Student: The target is a bacterial DUF4258 domain-containing protein: MLEVHDFTRHARERATARAFPPLVAELILDYGESRDAGDGARTYALTRASMRTLRHRAGPTLVKALEPYRSRNAYVIAAAGRVITCAYAPKPLFR

The starting design is a 65-residue minibinder: SRKEKIAAVKQAKKQLKVIRRVIKRFYKKAAKDSFWADPQMLKLIESILKNAQKEVDDAIKILLQ

Predicted starting complex, target first:
């Protein structure tokens, strides 16, 4: 079971400014793919593969709610159990 | 087949259980920290839960036909 994540003060400000829902960030952390981002941090994003796994585990409803964020290349950077940033990328981060 | 319909009900219930766990975790945080208590997110959560329950209800309806 994944530990509950929190947001740094700057990450909260960025999430609000970018209209990035905290629940979406948590779900990306729980179900997304991840890659090393350096300095003890990892980058998390939803991929087509992670959405297929999520559909199997939680059904179509949660997938439908998350698909707009996957298509906008939503990602989260986290370290030491805290979200450092959440944003939308111009291109997919992972293959 | 009836066996396949029973399996579908079981799968839908399992999926609903996952969704309820996610939502419970969210509400626990929202109770302690207003950052999580966004009205748009509460609306989204209610919709997700409603639709997940509908999936269970639909699977049961198909089984009982």
């Amino acid at each position: 079971m994944l530990e509950v994540h929190d947001f740094t003060r700057h990450a909260r400000e960025r999430a609000t400014a970018r209209a990035f829902p905290p629940l979406v960030a948590e779900l990306i952390l729980d179900y997304g793919e991840s890659r090393d981002a350096g300095d003890g941090a990892r980058t998390y994003a939803l991929t087509r593969a992670s959405m297929r796994t999520l559909r199997h585990r939680a059904g179509p409803t949660l997938v439908k709610a998350l698909e707009p964020y996957r298509s906008r290349n939503a990602y989260v950077i986290a370290a030491a159990g805290r979200v450092i940033t959440c944003a939308y990328a111009p291109k997919p981060l992972f293959r | 087949s009836r066996k396949e319909k029973i399996a579908a009900v079981k799968q839908a219930k399992k999926q609903l259980k996952v969704i309820r766990r996610v939502i419970k975790r969210f509400y626990k945080k929202a109770a302690k920290d207003s950052f999580w208590a966004d009205p748009q997110m509460l609306k989204l959560i209610e919709s997700i839960l409603k639709n997940a329950q509908k999936e269970v209800d639909d699977a049961i309806k198909i089984l009982l036909q």

Where do they meet?

Tutor: All structures and binding effects here are inferred by computation, not observed. The binder's two helices lie across a largely nonpolar target surface that includes Leu23, Leu27 and Leu62, bordered by acidic Glu26 and Asp30. The loop between the helices reaches target Phe7, Arg12, Ala15 and Pro22.

Student: What does Val22→Ile/Met41→Ser do to the binder?

Tutor: Predicted binding is improved, and this variant becomes the incumbent, the design that mutations are added to and judged against. In helix 1, the longer Ile22 keeps valine's contact with target Leu27 and adds Leu62. In helix 2, Ser41 trades methionine's packing against target Pro21, Pro22 and Leu23 for a hydrogen bond to the Leu23 backbone. Either mutation could be responsible.

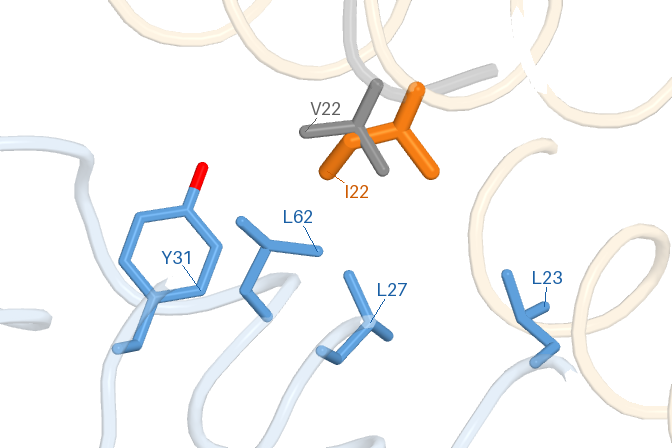
Val22→Ile beside target Leu23, Leu27, Tyr31 and Leu62, with the old side chain gray, the new one orange and target residues blue. Throughout, dashed lines are the polar contacts of just the one model drawn; the description keeps to bonds found in a majority of the models.

Student: And Gln15→Asn, in helix 1?

Tutor: Predicted affinity rises, making this the incumbent. Both amides rest against target Ala58, so that contact doesn't explain it. The shorter side chain may let the helix settle differently: binder Ile19, Ile22 and Phe26 now meet target Leu62, Tyr31 and Pro22 respectively, though Ile22 leaves Leu62.

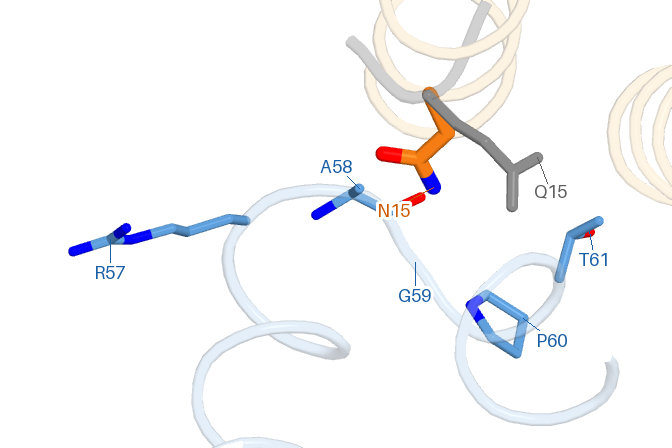
Gln15→Asn beside target Arg57 through Thr61.

Student: What about Arg21→Lys?

Tutor: Predicted binding is essentially unchanged, so the incumbent stays. Both side chains are positive, and neither keeps a lasting contact with the target from this helix 1 position.

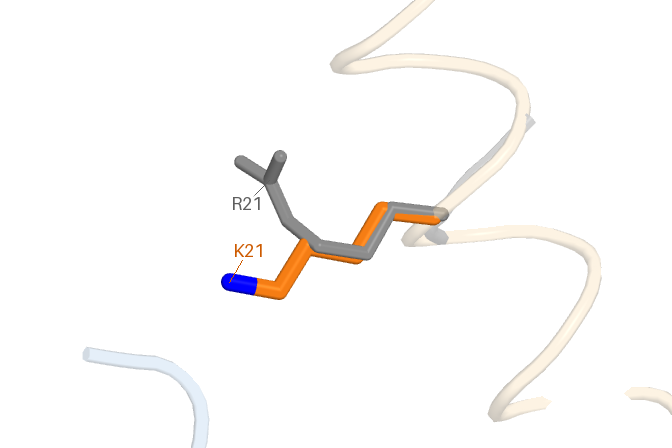
Arg21→Lys, with no target residue near enough to draw.

Student: How does Phe35→Ser/Ala52→Leu fare?

Tutor: Predicted affinity falls sharply. In the binder's loop, Phe35 nestles among target Phe7, Arg12, Ala15 and Pro22, whereas serine offers only a hydrogen bond to Arg12. Position 52, in helix 2, just grazes target Thr61 either way, so the lost ring is the likelier cause.

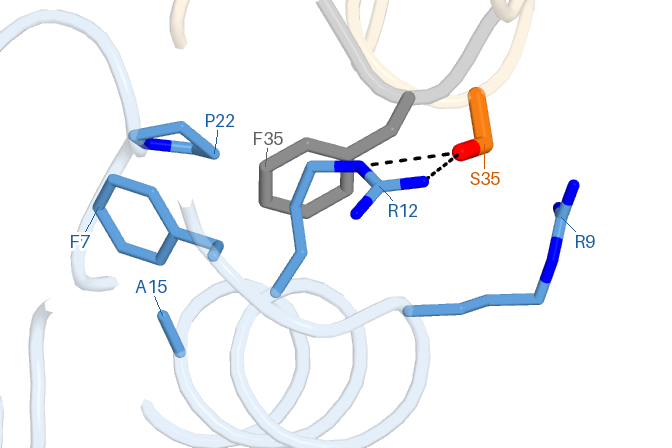
Phe35→Ser among target Phe7, Arg12, Ala15 and Pro22.

Student: And Asn15→Asp/Ile48→Met?

Tutor: The modelled interaction gets weaker. Binder residue 15 moves from target Ala58 to Gly59, Pro60 and Thr61, hydrogen-bonding to the threonine. In helix 2, Met48 keeps isoleucine's contacts with target Thr61 and Ala65 but loses Leu62. A flexible chain may fit there less snugly than a branched one, though the aspartate could also contribute.

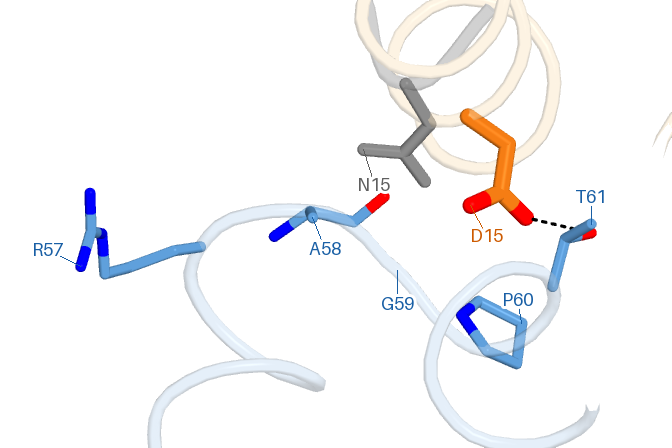
Asn15→Asp beside target Arg57 through Thr61.

Student: What happens with Ile19→Val?

Tutor: Predicted affinity is about level. Ile19, in helix 1, lies against target Thr61 and Leu62, which the shorter valine hardly reaches. New contacts elsewhere, such as binder Val18 with target Ala58, may compensate.

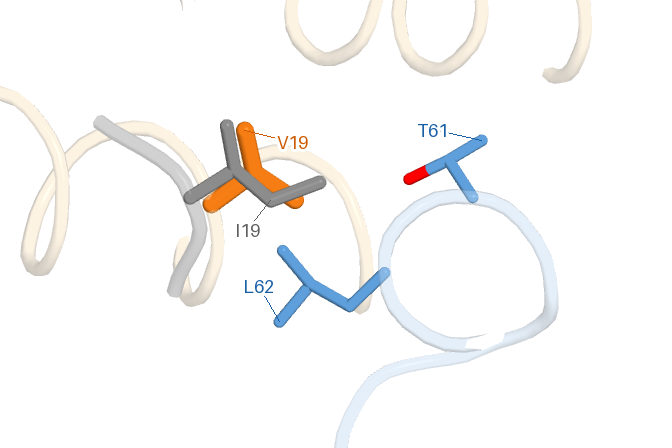
Ile19→Val beside target Thr61 and Leu62.

Student: And Asp33→Gln/Phe35→Glu, both in the loop?

Tutor: Predicted binding is greatly reduced. Gln33 exchanges aspartate's salt bridge to target Arg12 for contact with Asp6 and Phe7, including a hydrogen bond to the Phe7 backbone. Binder Glu35 touches target Arg12 and hydrogen-bonds to it through its own backbone, but loses Phe7, Ala15 and Pro22. A carboxylate probably covers that nonpolar patch poorly, and the missing salt bridge may add to the cost.

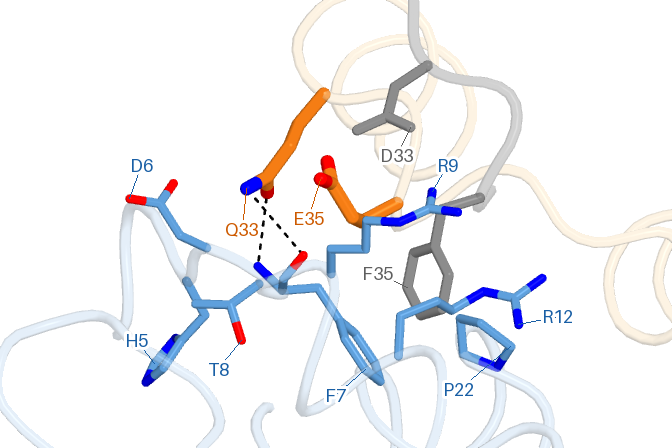
Asp33→Gln/Phe35→Glu near target Asp6, Phe7, Arg12 and Pro22.

Student: What does Ile48→Tyr do?

Tutor: It is far inferior by the score. Tyrosine retains isoleucine's contacts with target Thr61, Leu62 and Ala65 and adds Leu23 and Leu27. However, binder Ile19, Ile22 and Phe26 lose target Thr61, Tyr31 and Pro22 respectively. The bulky ring seems to gain its contacts at the expense of helix 1.

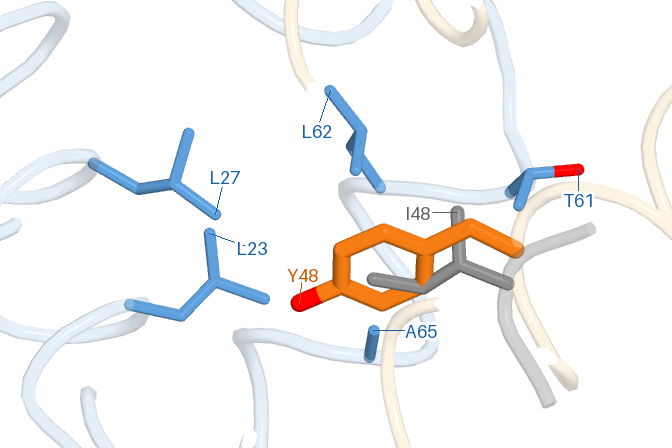
Ile48→Tyr among target Leu23, Leu27, Thr61, Leu62 and Ala65.

Student: How about Phe35→Leu/Ser41→Gln?

Tutor: The modelled interaction gets much weaker. Leu35 still meets target Phe7, Arg12 and Pro22 but misses Ala15. Binder Gln41 preserves the hydrogen bond to target Leu23 and adds packing against it and Pro22, while binder Phe26 loses both. Leucine may underfill the ring's space, glutamine may crowd its neighbours, or both.

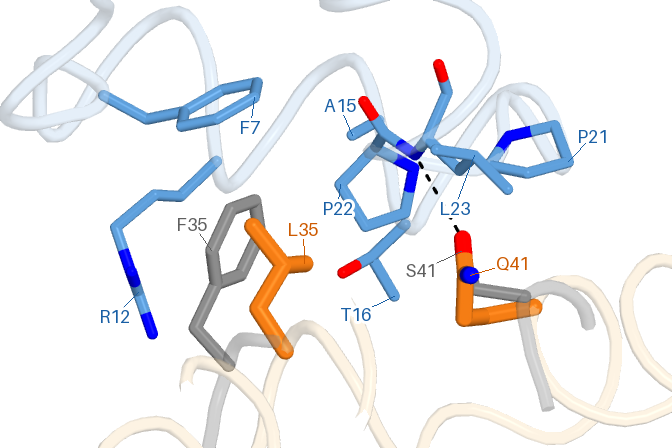
Phe35→Leu/Ser41→Gln near target Phe7, Arg12, Ala15, Pro22 and Leu23.

Student: And Gln40→Lys/Glu55→Phe, in helix 2?

Tutor: Predicted binding is effectively unchanged. Lys40 stays on target Pro21 but lets go of Ala19, while binder Phe55 keeps target Pro60 and adds Thr61. These look like tolerant positions at the rim, although opposing effects could cancel.

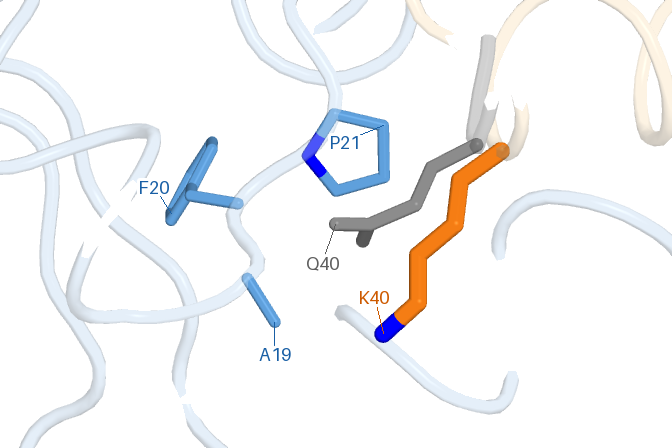
Gln40→Lys beside target Ala19, Phe20 and Pro21.

Student: What comes of Lys29→Trp/Ala52→His?

Tutor: The pair is expected to reduce affinity substantially. Lys29, in helix 1, forms a salt bridge with target Glu26 and a hydrogen bond to the Val4 backbone, whereas tryptophan simply leans on Val4. Binder His52 presses against target Thr61, which alanine only brushes. Added bulk at either position may disturb the fit, since binder Trp36 also loses target Glu26.

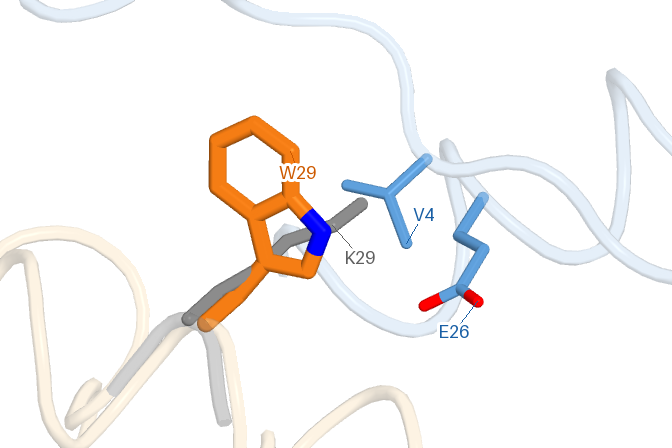
Lys29→Trp beside target Val4 and Glu26.

Student: And Arg25→Thr/Lys29→Arg?

Tutor: Predicted affinity falls. Arg25, in helix 1, pairs with target Glu26 and Asp30, while short, neutral threonine holds no stable contact. Binder Arg29 maintains the salt bridge to target Glu26, and its hydrogen bond goes to the backbone of Glu3 instead of Val4. That points toward position 25 as the likelier cost.

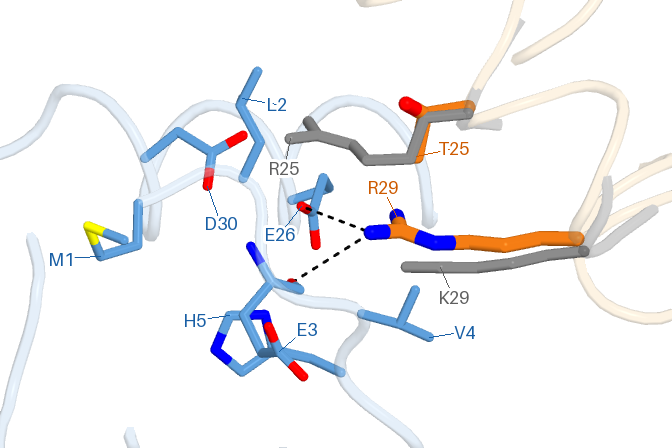
Arg25→Thr/Lys29→Arg near target Glu3, Val4, Glu26 and Asp30.

Student: What about Leu44→Asp/Ala52→Ile?

Tutor: It roughly ties with the incumbent by the score. In helix 2, Asp44 gives up leucine's packing against target Leu23 and hydrogen-bonds to Tyr69, perhaps an even trade. Binder Ile52, like alanine, scarcely meets target Thr61.

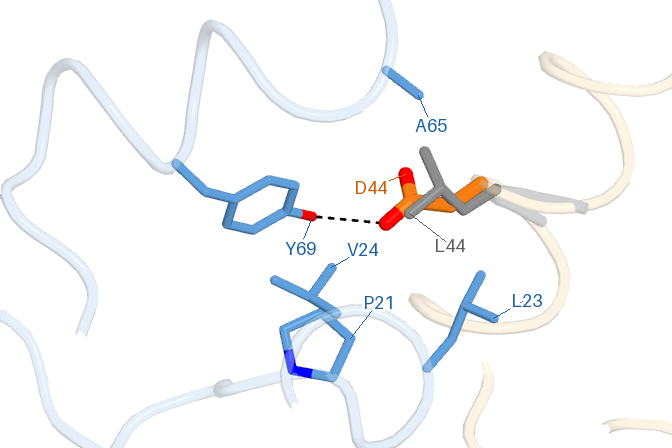
Leu44→Asp near target Leu23, Ala65 and Tyr69.

Student: How does Asn15→Leu/Ile22→Phe compare?

Tutor: Predicted binding is reduced. Binder residue 15 shifts from target Ala58 to Thr61. Binder Phe22 keeps target Leu27 and gains Leu23 and Leu62, but leaves Tyr31. Meanwhile binder Ile19 loses target Thr61 and Leu62, suggesting that one or both larger side chains displace it.

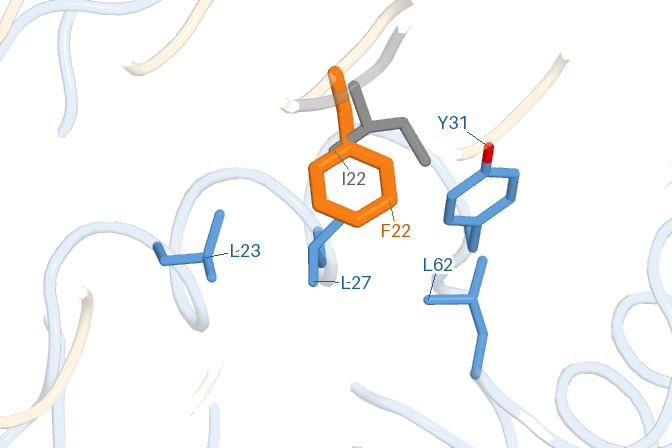
Ile22→Phe among target Leu23, Leu27, Tyr31 and Leu62.

Student: And Phe26→Arg/Ile48→Ala?

Tutor: This variant is inferior by the score. Phe26, in helix 1, covers target Pro22 and Leu23, whereas arginine only skims Leu23 and Glu26. Binder Ala48 still touches target Thr61 and Leu62 but falls short of Ala65. Both mutations remove nonpolar packing, so either could account for it.

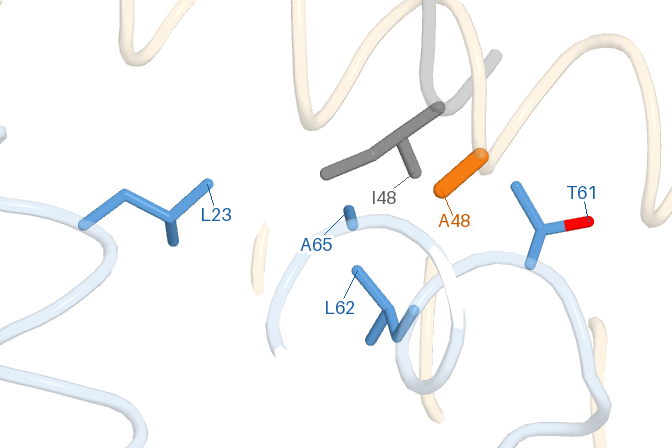
Ile48→Ala near target Leu23, Thr61, Leu62 and Ala65.

Student: What does Arg2→Lys do?

Tutor: Predicted affinity stays about the same. The swap conserves charge at the start of helix 1, where neither residue steadily engages the target.

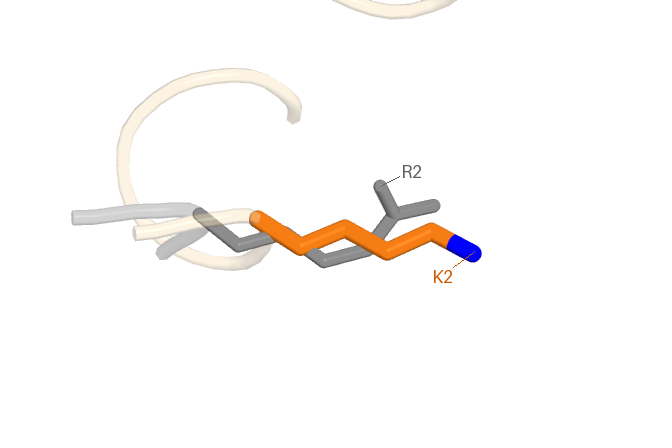
Arg2→Lys, with no target residue within drawing range.

Student: And Lys29→Ala/Ile45→Ala?

Tutor: The modelled interaction gets stronger, and this becomes the incumbent. Ala29 rests on target Val4 without lysine's salt bridge or hydrogen bond, and in helix 2, Ala45 nearly loses isoleucine's contact with target Leu23. Those losses don't explain a gain, but binder Arg25 now lies along target Leu2, Glu3 and Val4. Trimming may let it settle there, though neither mutation can be credited alone.

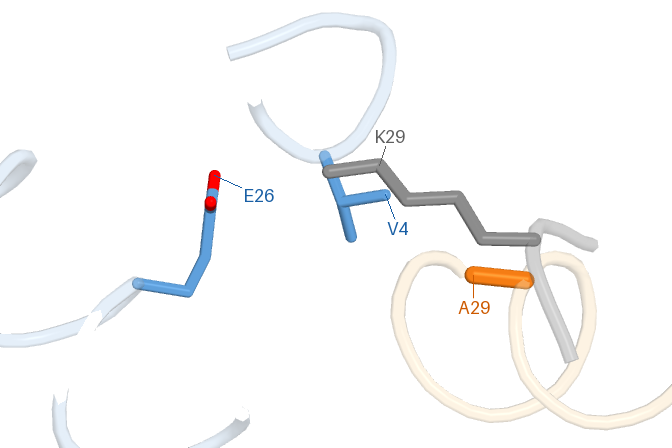
Lys29→Ala beside target Val4 and Glu26.

Student: How about Val18→Tyr/Ile48→Glu?

Tutor: Predicted affinity falls steeply. In helix 1, Val18 is only in glancing contact, while tyrosine hydrogen-bonds to target Tyr31 and lies against Arg57 and Ala58. Binder Glu48 hydrogen-bonds to target Thr61 and the Leu62 backbone but loses Ala65, and binder Ile19 and Ile22 lose packing too. Placing a charge on this nonpolar patch may cost more than the hydrogen bonds repay, though tyrosine's bulk could also matter.

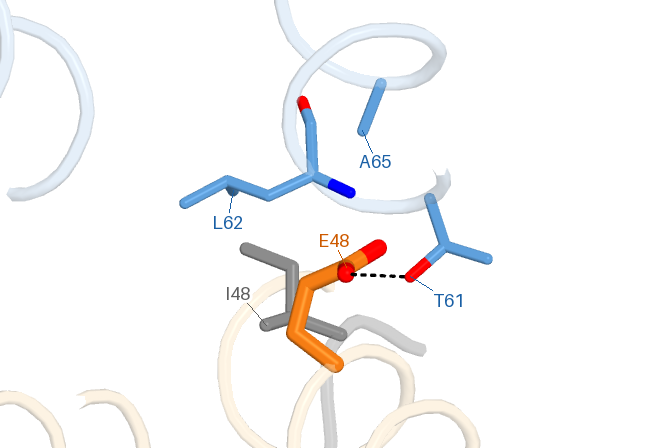
Ile48→Glu beside target Thr61, Leu62 and Ala65.

Student: And Gln40→Phe?

Tutor: Predicted binding is practically unchanged, so the incumbent stands. Either side chain sits against target Pro21, and the ring finds no additional partner.

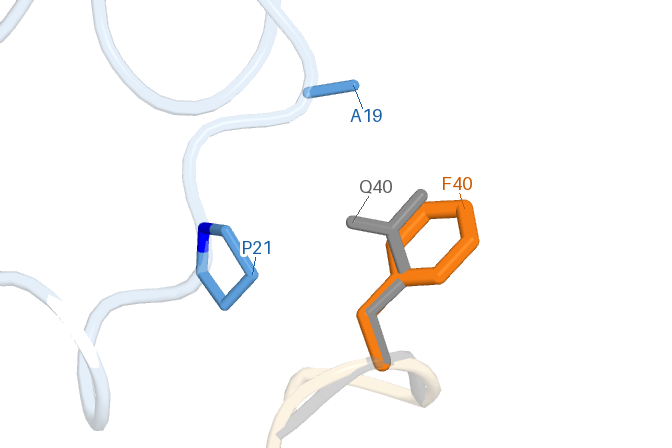
Gln40→Phe beside target Ala19 and Pro21.

Student: Which design comes out best overall?

Tutor: The one carrying Gln15→Asn/Val22→Ile/Lys29→Ala/Met41→Ser/Ile45→Ala. It is far superior to the start by the score, and its interface is confidently predicted. Its sequence is: SRKEKIAAVKQAKKNLKVIRRIIKRFYKAAAKDSFWADPQSLKLAESILKNAQKEVDDAIKILLQ

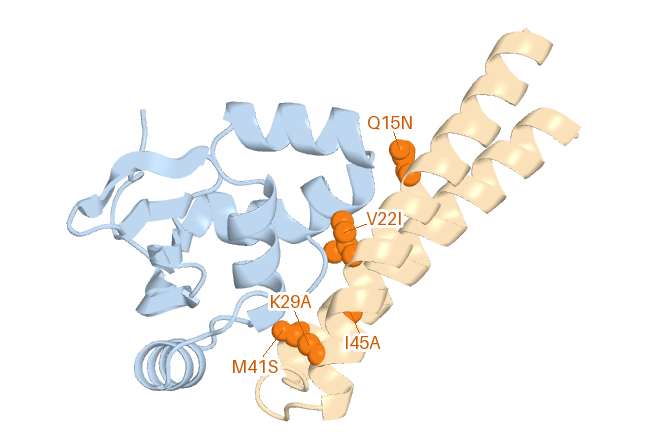
The final complex, with the target pale blue, the binder pale orange and side chains that differ from the start as orange spheres.

Student: So what does this target want from a binder?

Tutor: In the loop, the predictions favor aromatic Phe35 against target Phe7, Arg12, Ala15 and Pro22. Every variant replacing it is expected to bind much more weakly, although each carries a second mutation. Beside it, binder Trp36 adds packing and Asp33 pairs with target Arg12.

On the helices, they favor medium, branched nonpolar side chains: Ile48 against target Thr61, Leu62 and Ala65, isoleucine or valine at binder position 19, and Ile22 against target Tyr31. Binder Phe26 covers target Leu23, and positive Arg25 complements target Glu26 and Asp30. Compact residues suit the positions around these: Asn15, Ala29, Ser41 with its hydrogen bond to the target backbone, and Ala45, though only Asn15 has its benefit isolated. Binder positions 2, 21, 40, 44 and 55 tolerate the substitutions tried.

The predictions argue against removing the ring at binder position 35 or the charge at 25, and against a bulky, tiny or charged residue at 48. They also discourage enlarging a side chain for extra contacts when its neighbours lose their own.